# Side-chain swaps in a minibinder against a DUF937 domain-containing protein

The target was a DUF937 domain-containing protein from Acidimicrobiales.

Target sequence: MDLRDAFGDGTGLLDQVVALIRRDGLMDLIGGLNQVGADDQTTSWMGPGANEPVSADRVRDALGPTRSQEIATALGVSTDDVAAGMARLLPLVVDRLTPDGTYPDDERLDSTDLSDIDLVALLGPG

Starting binder: SVEEEKRRIIREVREILREIRRRVEENDLPEEFLDRVDVAEEVLEQLDKVDNLLMLRFVLQYVKSLAEEVERAIEEKRRRGGGR

Predicted structure:
């Protein structure tokens, strides 16, 4: 799936993911994903080794309809696009925020450099 | 053993969360701190059913960080208001 039509260069989506984590907390996001059966995936993102992918359906379920619609409205996209985009982005963002499995404090969240993520490639076809 | 370490971490997390609740309530801190305690308790409940030490250690770090935040909020409130 090619999401570049929905998200352009992807910086808006990244900003929304970071804003969600700051507003609601990384633990709330992880817990929500675990409750919908993505606990192997979240564990892989924080642990050593390769990040396991998560489905858009599980991301949609973890976010819930209210948060999905808020992000969709802010970006001018559908909630399906939000779920698909976040499914691609979350493994990398969470991995970057949890080096060596360390929970990030507010200073880590502010100082983590996400600018080297190739969002266009991430959101492109396949 | 994994089971011994799991029970030790769960006990420590529960002790820290109880202390956070007490400090938040005693110092009339914002209710948002209690919401964050609730999040940790929900995640811990799911971890009681499985052996996932990496996630348990993650929760332990989270609640320790939350405890530090609560103590900073108490100190800030004391300096501004004289600790009522």
């Amino acid at each position: 799936m090619d999401l570049r039509d929905a998200f352009g260069d992807g910086t808006g989506l990244l900003d929304q993911v970071v804003a969600l984590i700051r507003r609601d907390g990384l633990m709330d996001l992880i817990g929500g994903l675990n409750q919908v059966g993505a606990d192997d995936q979240t564990t892989s993102w924080m642990g050593p080794g390769a990040n396991e992918p998560v489905s858009a359906d599980r991301v949609r379920d973890a976010l819930g309809p209210t948060r999905s619609q808020e992000i969709a409205t802010a970006l001018g996209v559908s909630t399906d696009d939000v779920a698909a985009g976040m499914a691609r982005l979350l493994p990398l963002v969470v991995d970057r925020l949890t080096p060596d499995g360390t929970y990030p404090d507010d200073e880590r969240l502010d100082s983590t450099d996400l600018s080297d993520i190739d969002l266009v490639a991430l959101l492109g076809p396949g | 053993s994994v089971e011994e370490e799991k029970r030790r971490i769960i006990r420590e997390v529960r002790e820290i969360l109880r202390e956070i609740r007490r400090r938040v309530e005693e110092n009339d801190l914002p209710e948002e701190f209690l919401d964050r305690v609730d999040v940790a308790e929900e995640v811990l409940e799911q971890l009681d059913k499985v052996d996932n030490l990496l996630m348990l250690r993650f929760v332990l770090q989270y609640v320790k960080s939350l405890a530090e935040e609560v103590e900073r909020a108490i100190e800030e409130k004391r300096r501004r208001g004289g600790g009522r």

All structures and outcomes here were computed, with no measurement of binding behind them.

## V39Y

Val39, in the binder's second helix, lay against the target's Met27 and Asp28. The mutant carrying tyrosine there ranked far lower than its parent, the starting design, and was discarded. The model could not place it reliably on the target. A large ring probably needed more room than this valine site offered.

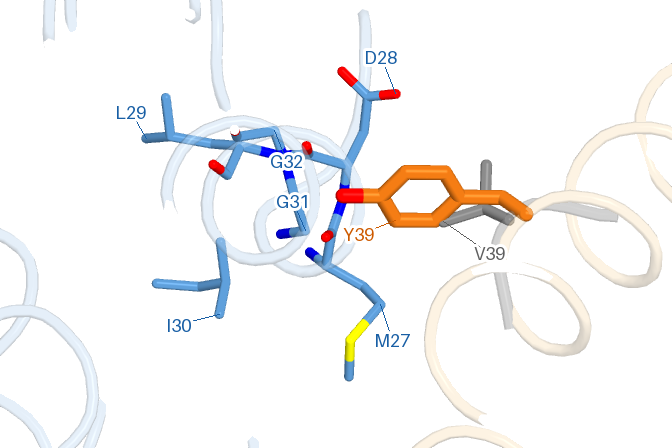
V39Y is laid onto the parent's pose near target Met27, Asp28 and Gly31, with the old side chain gray, the new one orange and target residues blue. Here and below, any dashes link polar atoms that lie close in one sampled model; the text counts only contacts that most of the models share.

## Q46F

Binder Gln46, farther along helix 2, made no consistent contact with the target. Swapping it for phenylalanine was predicted to be helpful, and the mutant became the parent. The ring settled against target Asn34 and Asp39. Although both are polar, their carbon atoms and flat end groups can support an aromatic ring, which probably extended the interface.

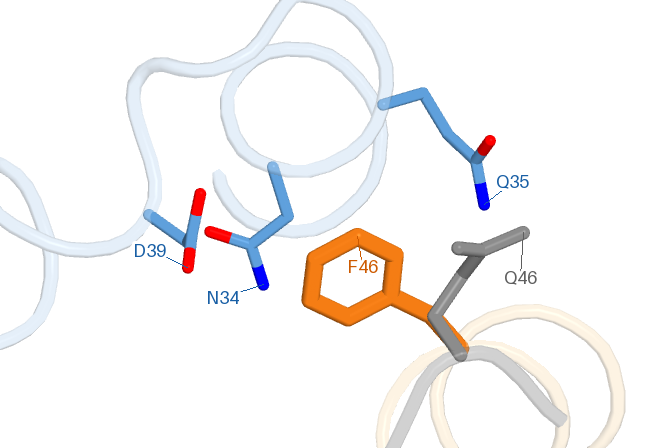
Q46F is shown with target Asn34, Gln35 and Asp39.

## Y62H

Tyr62, in the binder's third helix, rested on target Met27 and Tyr103. With histidine in its place, the design ranked lower and was dropped. His62 kept both neighbors and added a hydrogen bond to Tyr103. That bond apparently did not compensate for a smaller, more polar ring beside these largely hydrophobic residues.

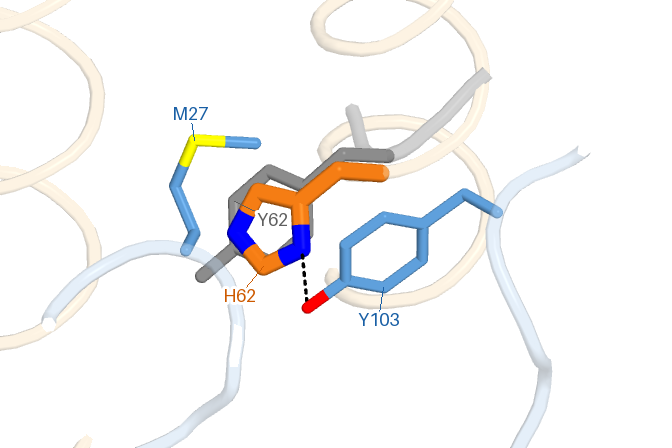
Y62H is shown with target Met27 and Tyr103.

## F46N

The binder's Phe46, which contacted target Asn34 and Asp39, was changed to asparagine. The model judged this mutant less likely to bind, so phenylalanine stayed. Asn46 touched only target Gln35. Elsewhere, binder Glu69 no longer sat near the like-charged target Asp106, but any relief was seemingly outweighed by the loss of the ring's broad surface.

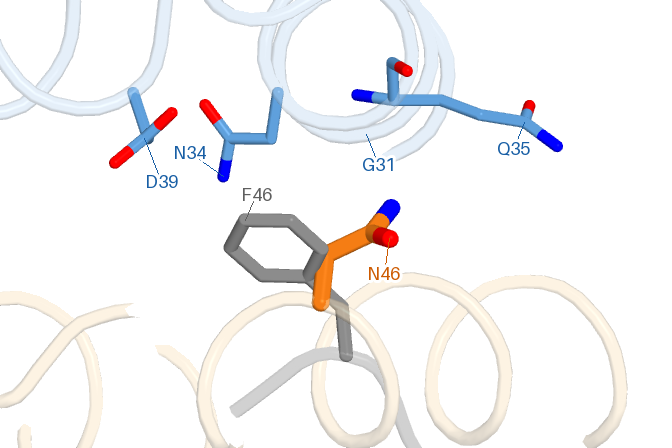
F46N is shown with target Gly31, Asn34, Gln35 and Asp39.

## N52E

Asn52, in the binder loop between helices 2 and 3, hydrogen-bonded to target Thr43. Glutamate here was predicted to be very harmful and was rejected. No dependable binding pose emerged. Glutamate is longer, cannot donate a side-chain hydrogen bond, and would bring negative charge toward target Asp39 and Asp40, any of which could have mattered.

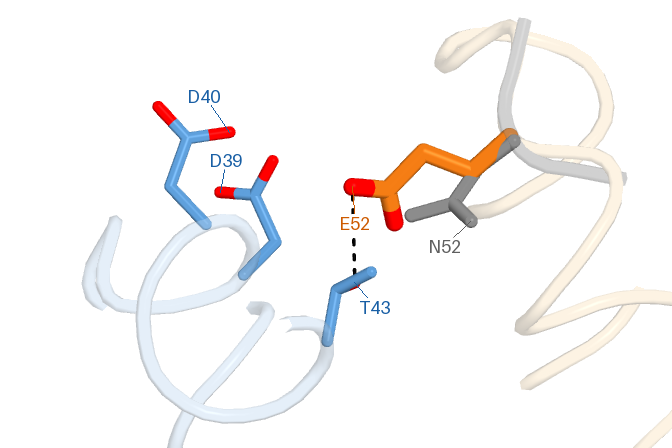
N52E is shown with target Asp39, Asp40 and Thr43.

## M55Q

Met55, in binder helix 3, nestled against target Ile30, Thr42 and Met46. The glutamine mutant ranked higher and took over as parent, now carrying Q46F/M55Q. Gln55 still touched target Met46 and formed hydrogen bonds to Asn34, Thr42 and Thr43. Glutamine has roughly methionine's reach but ends in an amide, which likely satisfied polar groups that methionine had only covered.

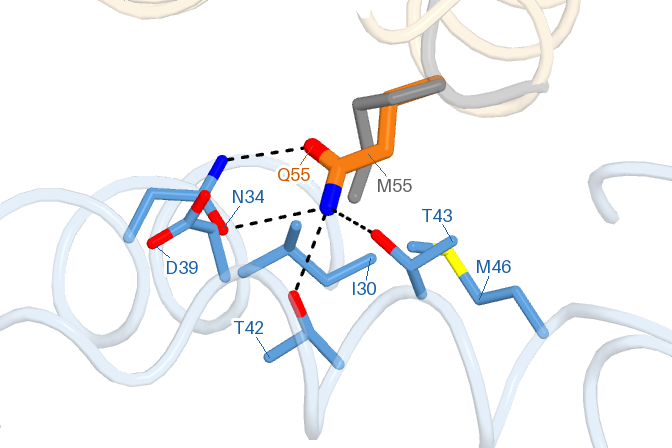
M55Q is shown with target Ile30, Asn34, Thr42, Thr43 and Met46.

## F46Y/F58E

Binder Phe46, now against target Asn34, Gln35 and Asp39, became tyrosine. Phe58 of helix 3, against target Met46, Thr98, Gly101 and Tyr103, became glutamate. Together the swaps made binding far less likely, by the model, and neither was kept. The complex had no trustworthy arrangement. Putting a charge into Phe58's uncharged surroundings was the more obvious suspect, though the swaps were not tested separately.

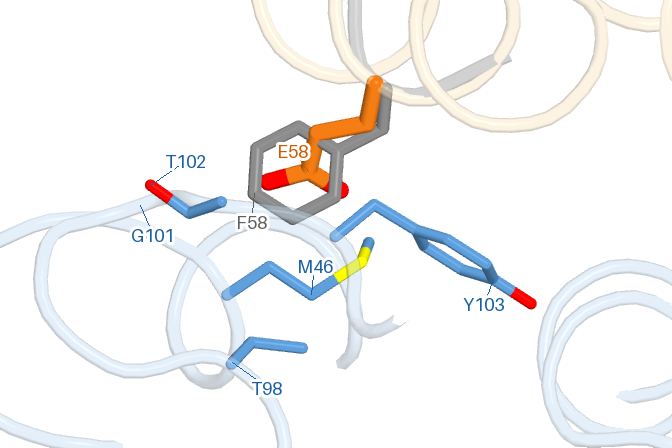
F58E is overlaid on the parent's pose with target Met46, Thr98, Gly101 and Tyr103.

## Q55W

Tryptophan replaced binder Gln55, which had bonded to target Asn34, Thr42 and Thr43 and leaned on Met46. The mutant ranked much lower, leaving the parent unchanged. Its placement on the target was uncertain. The bulky indole probably crowded the site, and it could not both donate and accept hydrogen bonds as the amide did.

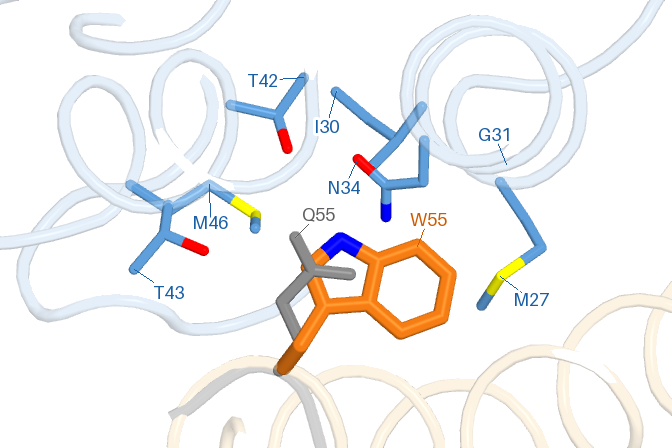
Q55W is shown with target Ile30, Asn34, Thr42, Thr43 and Met46.

## Q55A/S65R

Alanine removed the binder's Gln55 amide, the partner of target Asn34, Thr42 and Thr43. Arginine replaced Ser65, a helix 3 residue without a regular target contact. The pair was predicted to be strongly harmful and was set aside. The model found no convincing pose. Losing the hydrogen bonds and leaving a gap could explain this, but Arg65 may also have contributed.

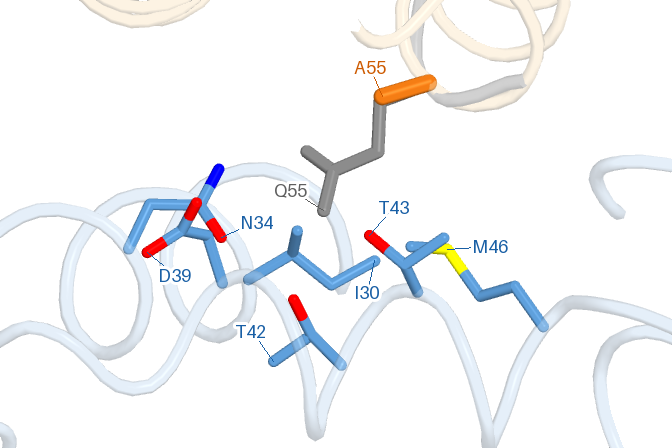
Q55A is superimposed on the parent's pose with target Asn34, Thr42, Thr43 and Met46.

## V39N/Y62Q

Both swapped binder residues touched target Met27, with Val39 also reaching Asp28 and Tyr62 reaching Tyr103. This mutant fell far below the parent in rank and went no further. It could not be docked with confidence. Polar amides probably made poor cover for the greasy methionine, although the loss could not be assigned to either swap.

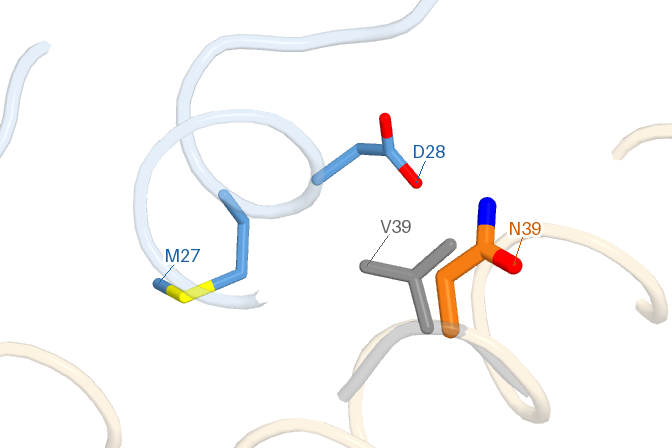
V39N is laid onto the parent's pose beside target Met27 and Asp28.

## V59Y

Val59, in binder helix 3, also contacted target Met27. By the model, tyrosine here made the design much less likely to bind, so valine was retained. No clear binding position was found. As at binder position 39, the ring may have been too large for a spot next to Met27.

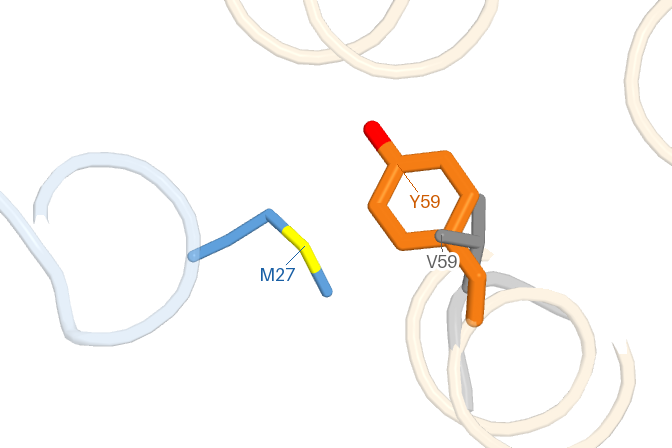
V59Y is overlaid on the parent's pose beside target Met27.

## F46W/E69Q

Tryptophan replaced binder Phe46 against target Asn34, Gln35 and Asp39, while glutamine replaced Glu69, which had no lasting target contact from helix 3. The mutant ranked lower and was not pursued. Trp46 touched the same residues as phenylalanine, and Gln69 gained no partner. The contacts therefore did not explain the decline or show which swap caused it.

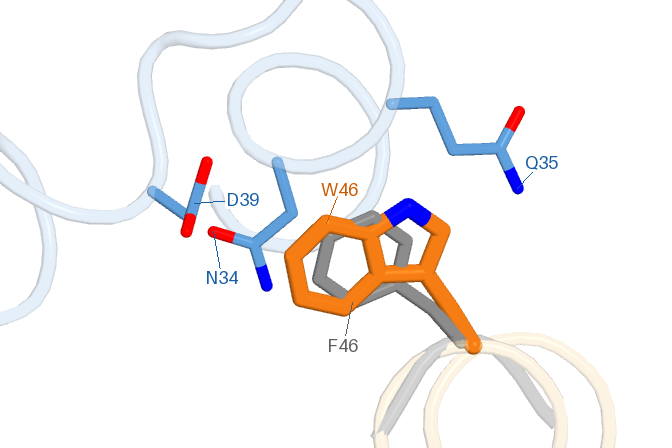
F46W is shown with target Asn34, Gln35 and Asp39.

## Q55L/Q61V

Binder Gln55, bonded to target Asn34, Thr42 and Thr43, became leucine. Gln61 of helix 3, bonded to the backbone of target Tyr103, became valine. The prediction was that this combination was very harmful, and the parent stood. The mutant lacked a reliable pose. Neither new side chain could form hydrogen bonds, a plausible cause, though their separate effects were unknown.

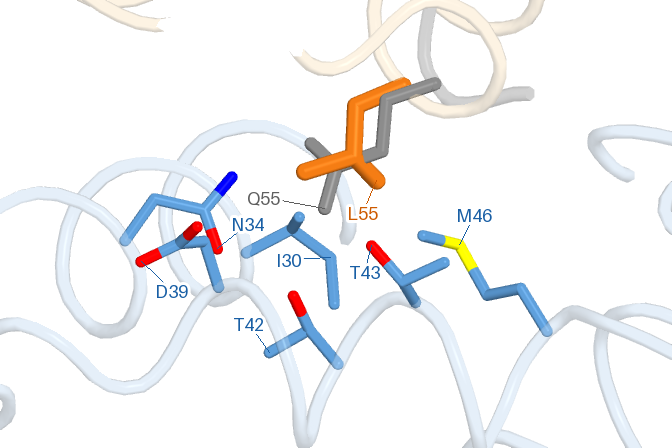
Q55L is shown with target Ile30, Asn34, Thr42, Thr43 and Met46.

## F46Q

This swap returned binder position 46 to glutamine, removing the ring that lay on target Asn34, Gln35 and Asp39. The mutant ranked lower, and Phe46 was kept. Gln46 instead touched target Gly31 and hydrogen-bonded to its backbone. The ring's packing seemed to be worth more than that bond, even with Gln55 present.

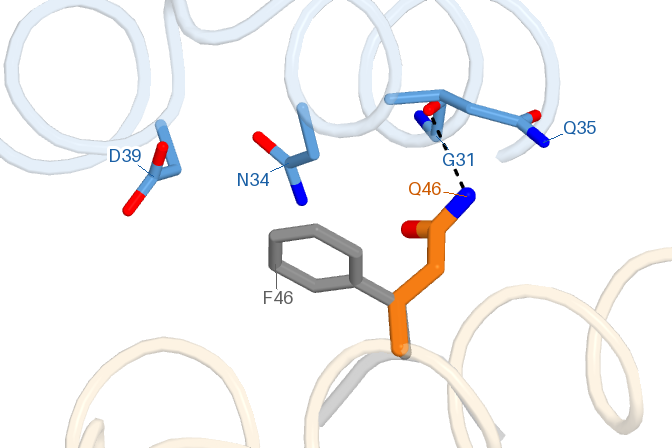
F46Q is shown with target Gly31, Asn34, Gln35 and Asp39.

## F46M

Methionine was next placed at binder position 46, where phenylalanine met target Asn34, Gln35 and Asp39. The swap was predicted to be very harmful and was abandoned. The new side chain reached Asn34 and Gln35 but not Asp39. A flexible chain perhaps substituted poorly for a flat ring, yet the contacts did not explain why it cost more than the amides had.

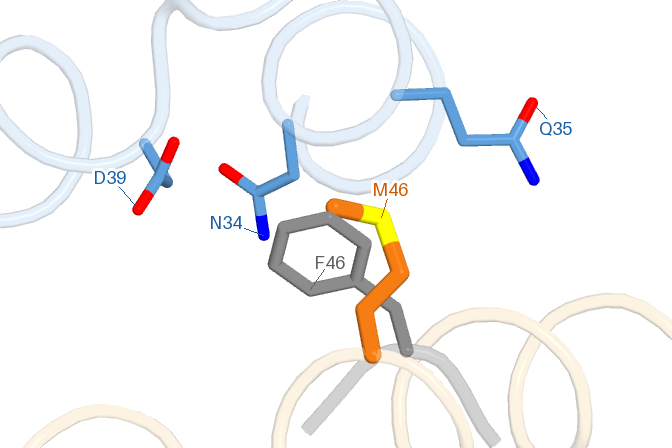
F46M is shown with target Asn34, Gln35 and Asp39.

## Q55I/Q61N

Isoleucine replaced binder Gln55, the partner of target Asn34, Thr42 and Thr43, and asparagine shortened Gln61, which bonded to the target's Tyr103 backbone. Binding became far less likely, according to the model, and both swaps were dropped. The pose was again unresolved. Every mutant that replaced Gln55 had fared badly, suggesting that its amide mattered, though Asn61 could have shared the blame.

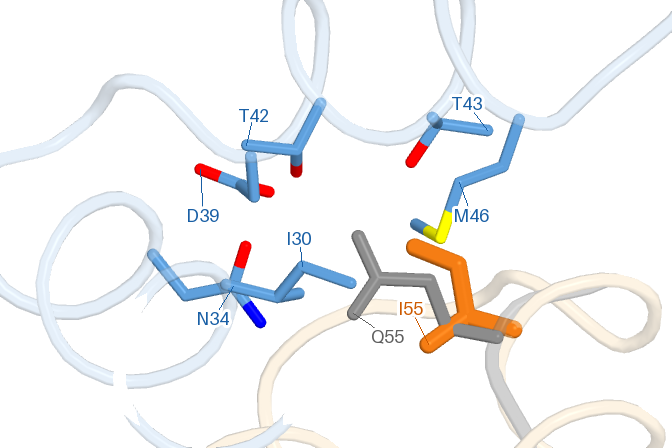
Q55I is superimposed on the parent's pose with target Asn34, Thr42, Thr43 and Met46.

## V39F

Phenylalanine replaced binder Val39 beside target Met27 and Asp28. The mutant ranked far lower and was not carried forward. Phe39 kept both contacts and added target Gly31, so touching more of the target was no guarantee of improvement. Since tyrosine had also done badly here, ring bulk was a likelier cause than tyrosine's hydroxyl.

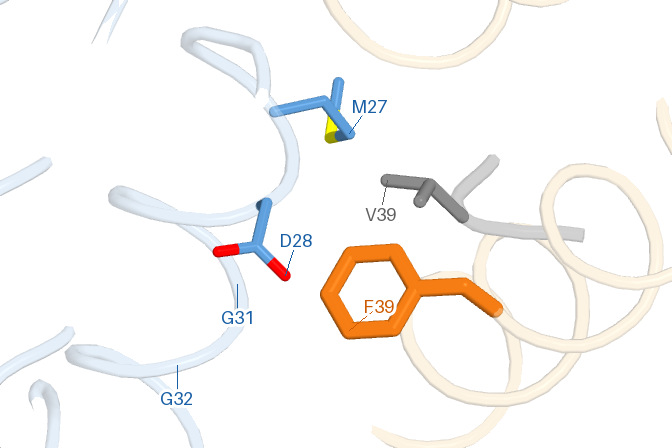
V39F is shown with target Met27, Asp28, Gly31 and Gly32.

## L54V/Q61Y

In binder helix 3, Leu54, which lay against target Thr43, became valine, and Gln61, bonded to the target's Tyr103 backbone, became tyrosine. The pair was predicted to be helpful, and this mutant became the parent. Val54 still touched Thr43, while Tyr61 traded the hydrogen bond for packing against target Thr102. Target Met27 gained contact with binder Ala40 and lost it with binder Val43 and Val59. The binder may have settled into a better fit, but neither swap could be credited alone.

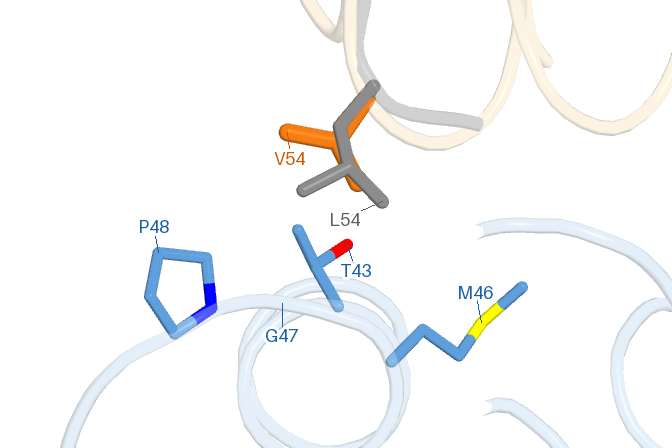
L54V is shown with target Thr43, Met46, Gly47 and Pro48.

## What the predictions favor for this target

The best design carried Q46F/L54V/M55Q/Q61Y. It ranked far higher than the starting binder, and its interface was modelled with confidence.

Final binder: SVEEEKRRIIREVREILREIRRRVEENDLPEEFLDRVDVAEEVLEFLDKVDNLVQLRFVLYYVKSLAEEVERAIEEKRRRGGGR

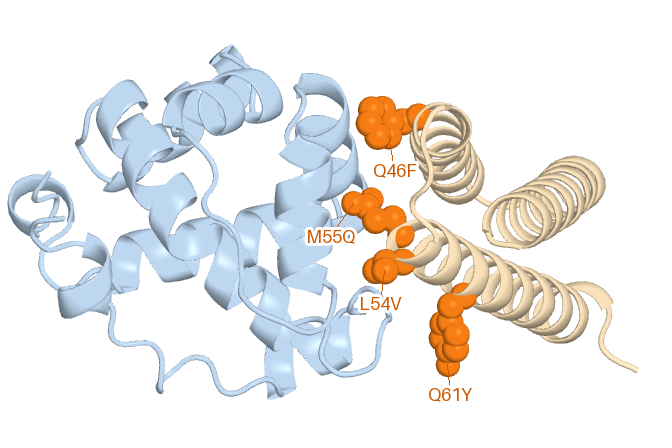
The whole final complex is shown with the target pale blue, the binder pale orange and the side chains that differ from the start as orange spheres.

The predictions favor a polar center flanked by aromatic packing. Binder position 55 preferred glutamine, bonding to target Asn34, Thr42 and Thr43, and position 52 preferred asparagine, also bonding to Thr43. Phenylalanine was the best residue tried at binder position 46, against target Asn34, Gln35 and Asp39. Binder Phe58 covered target Met46 and the loop from Thr98 to Tyr103, while Tyr62 spanned target Met27 and Tyr103. Binder Val54 and Tyr61 were favored as a pair.

Near target Met27, the predictions favor small nonpolar side chains at binder positions 39 and 59 and argue against rings there. They also argue against glutamate at 52, bulky or nonpolar replacements for Gln55 and, less certainly, a charge at 58. At binder positions 46 and 62, they favor keeping phenylalanine and tyrosine over trading that packing for a hydrogen bond.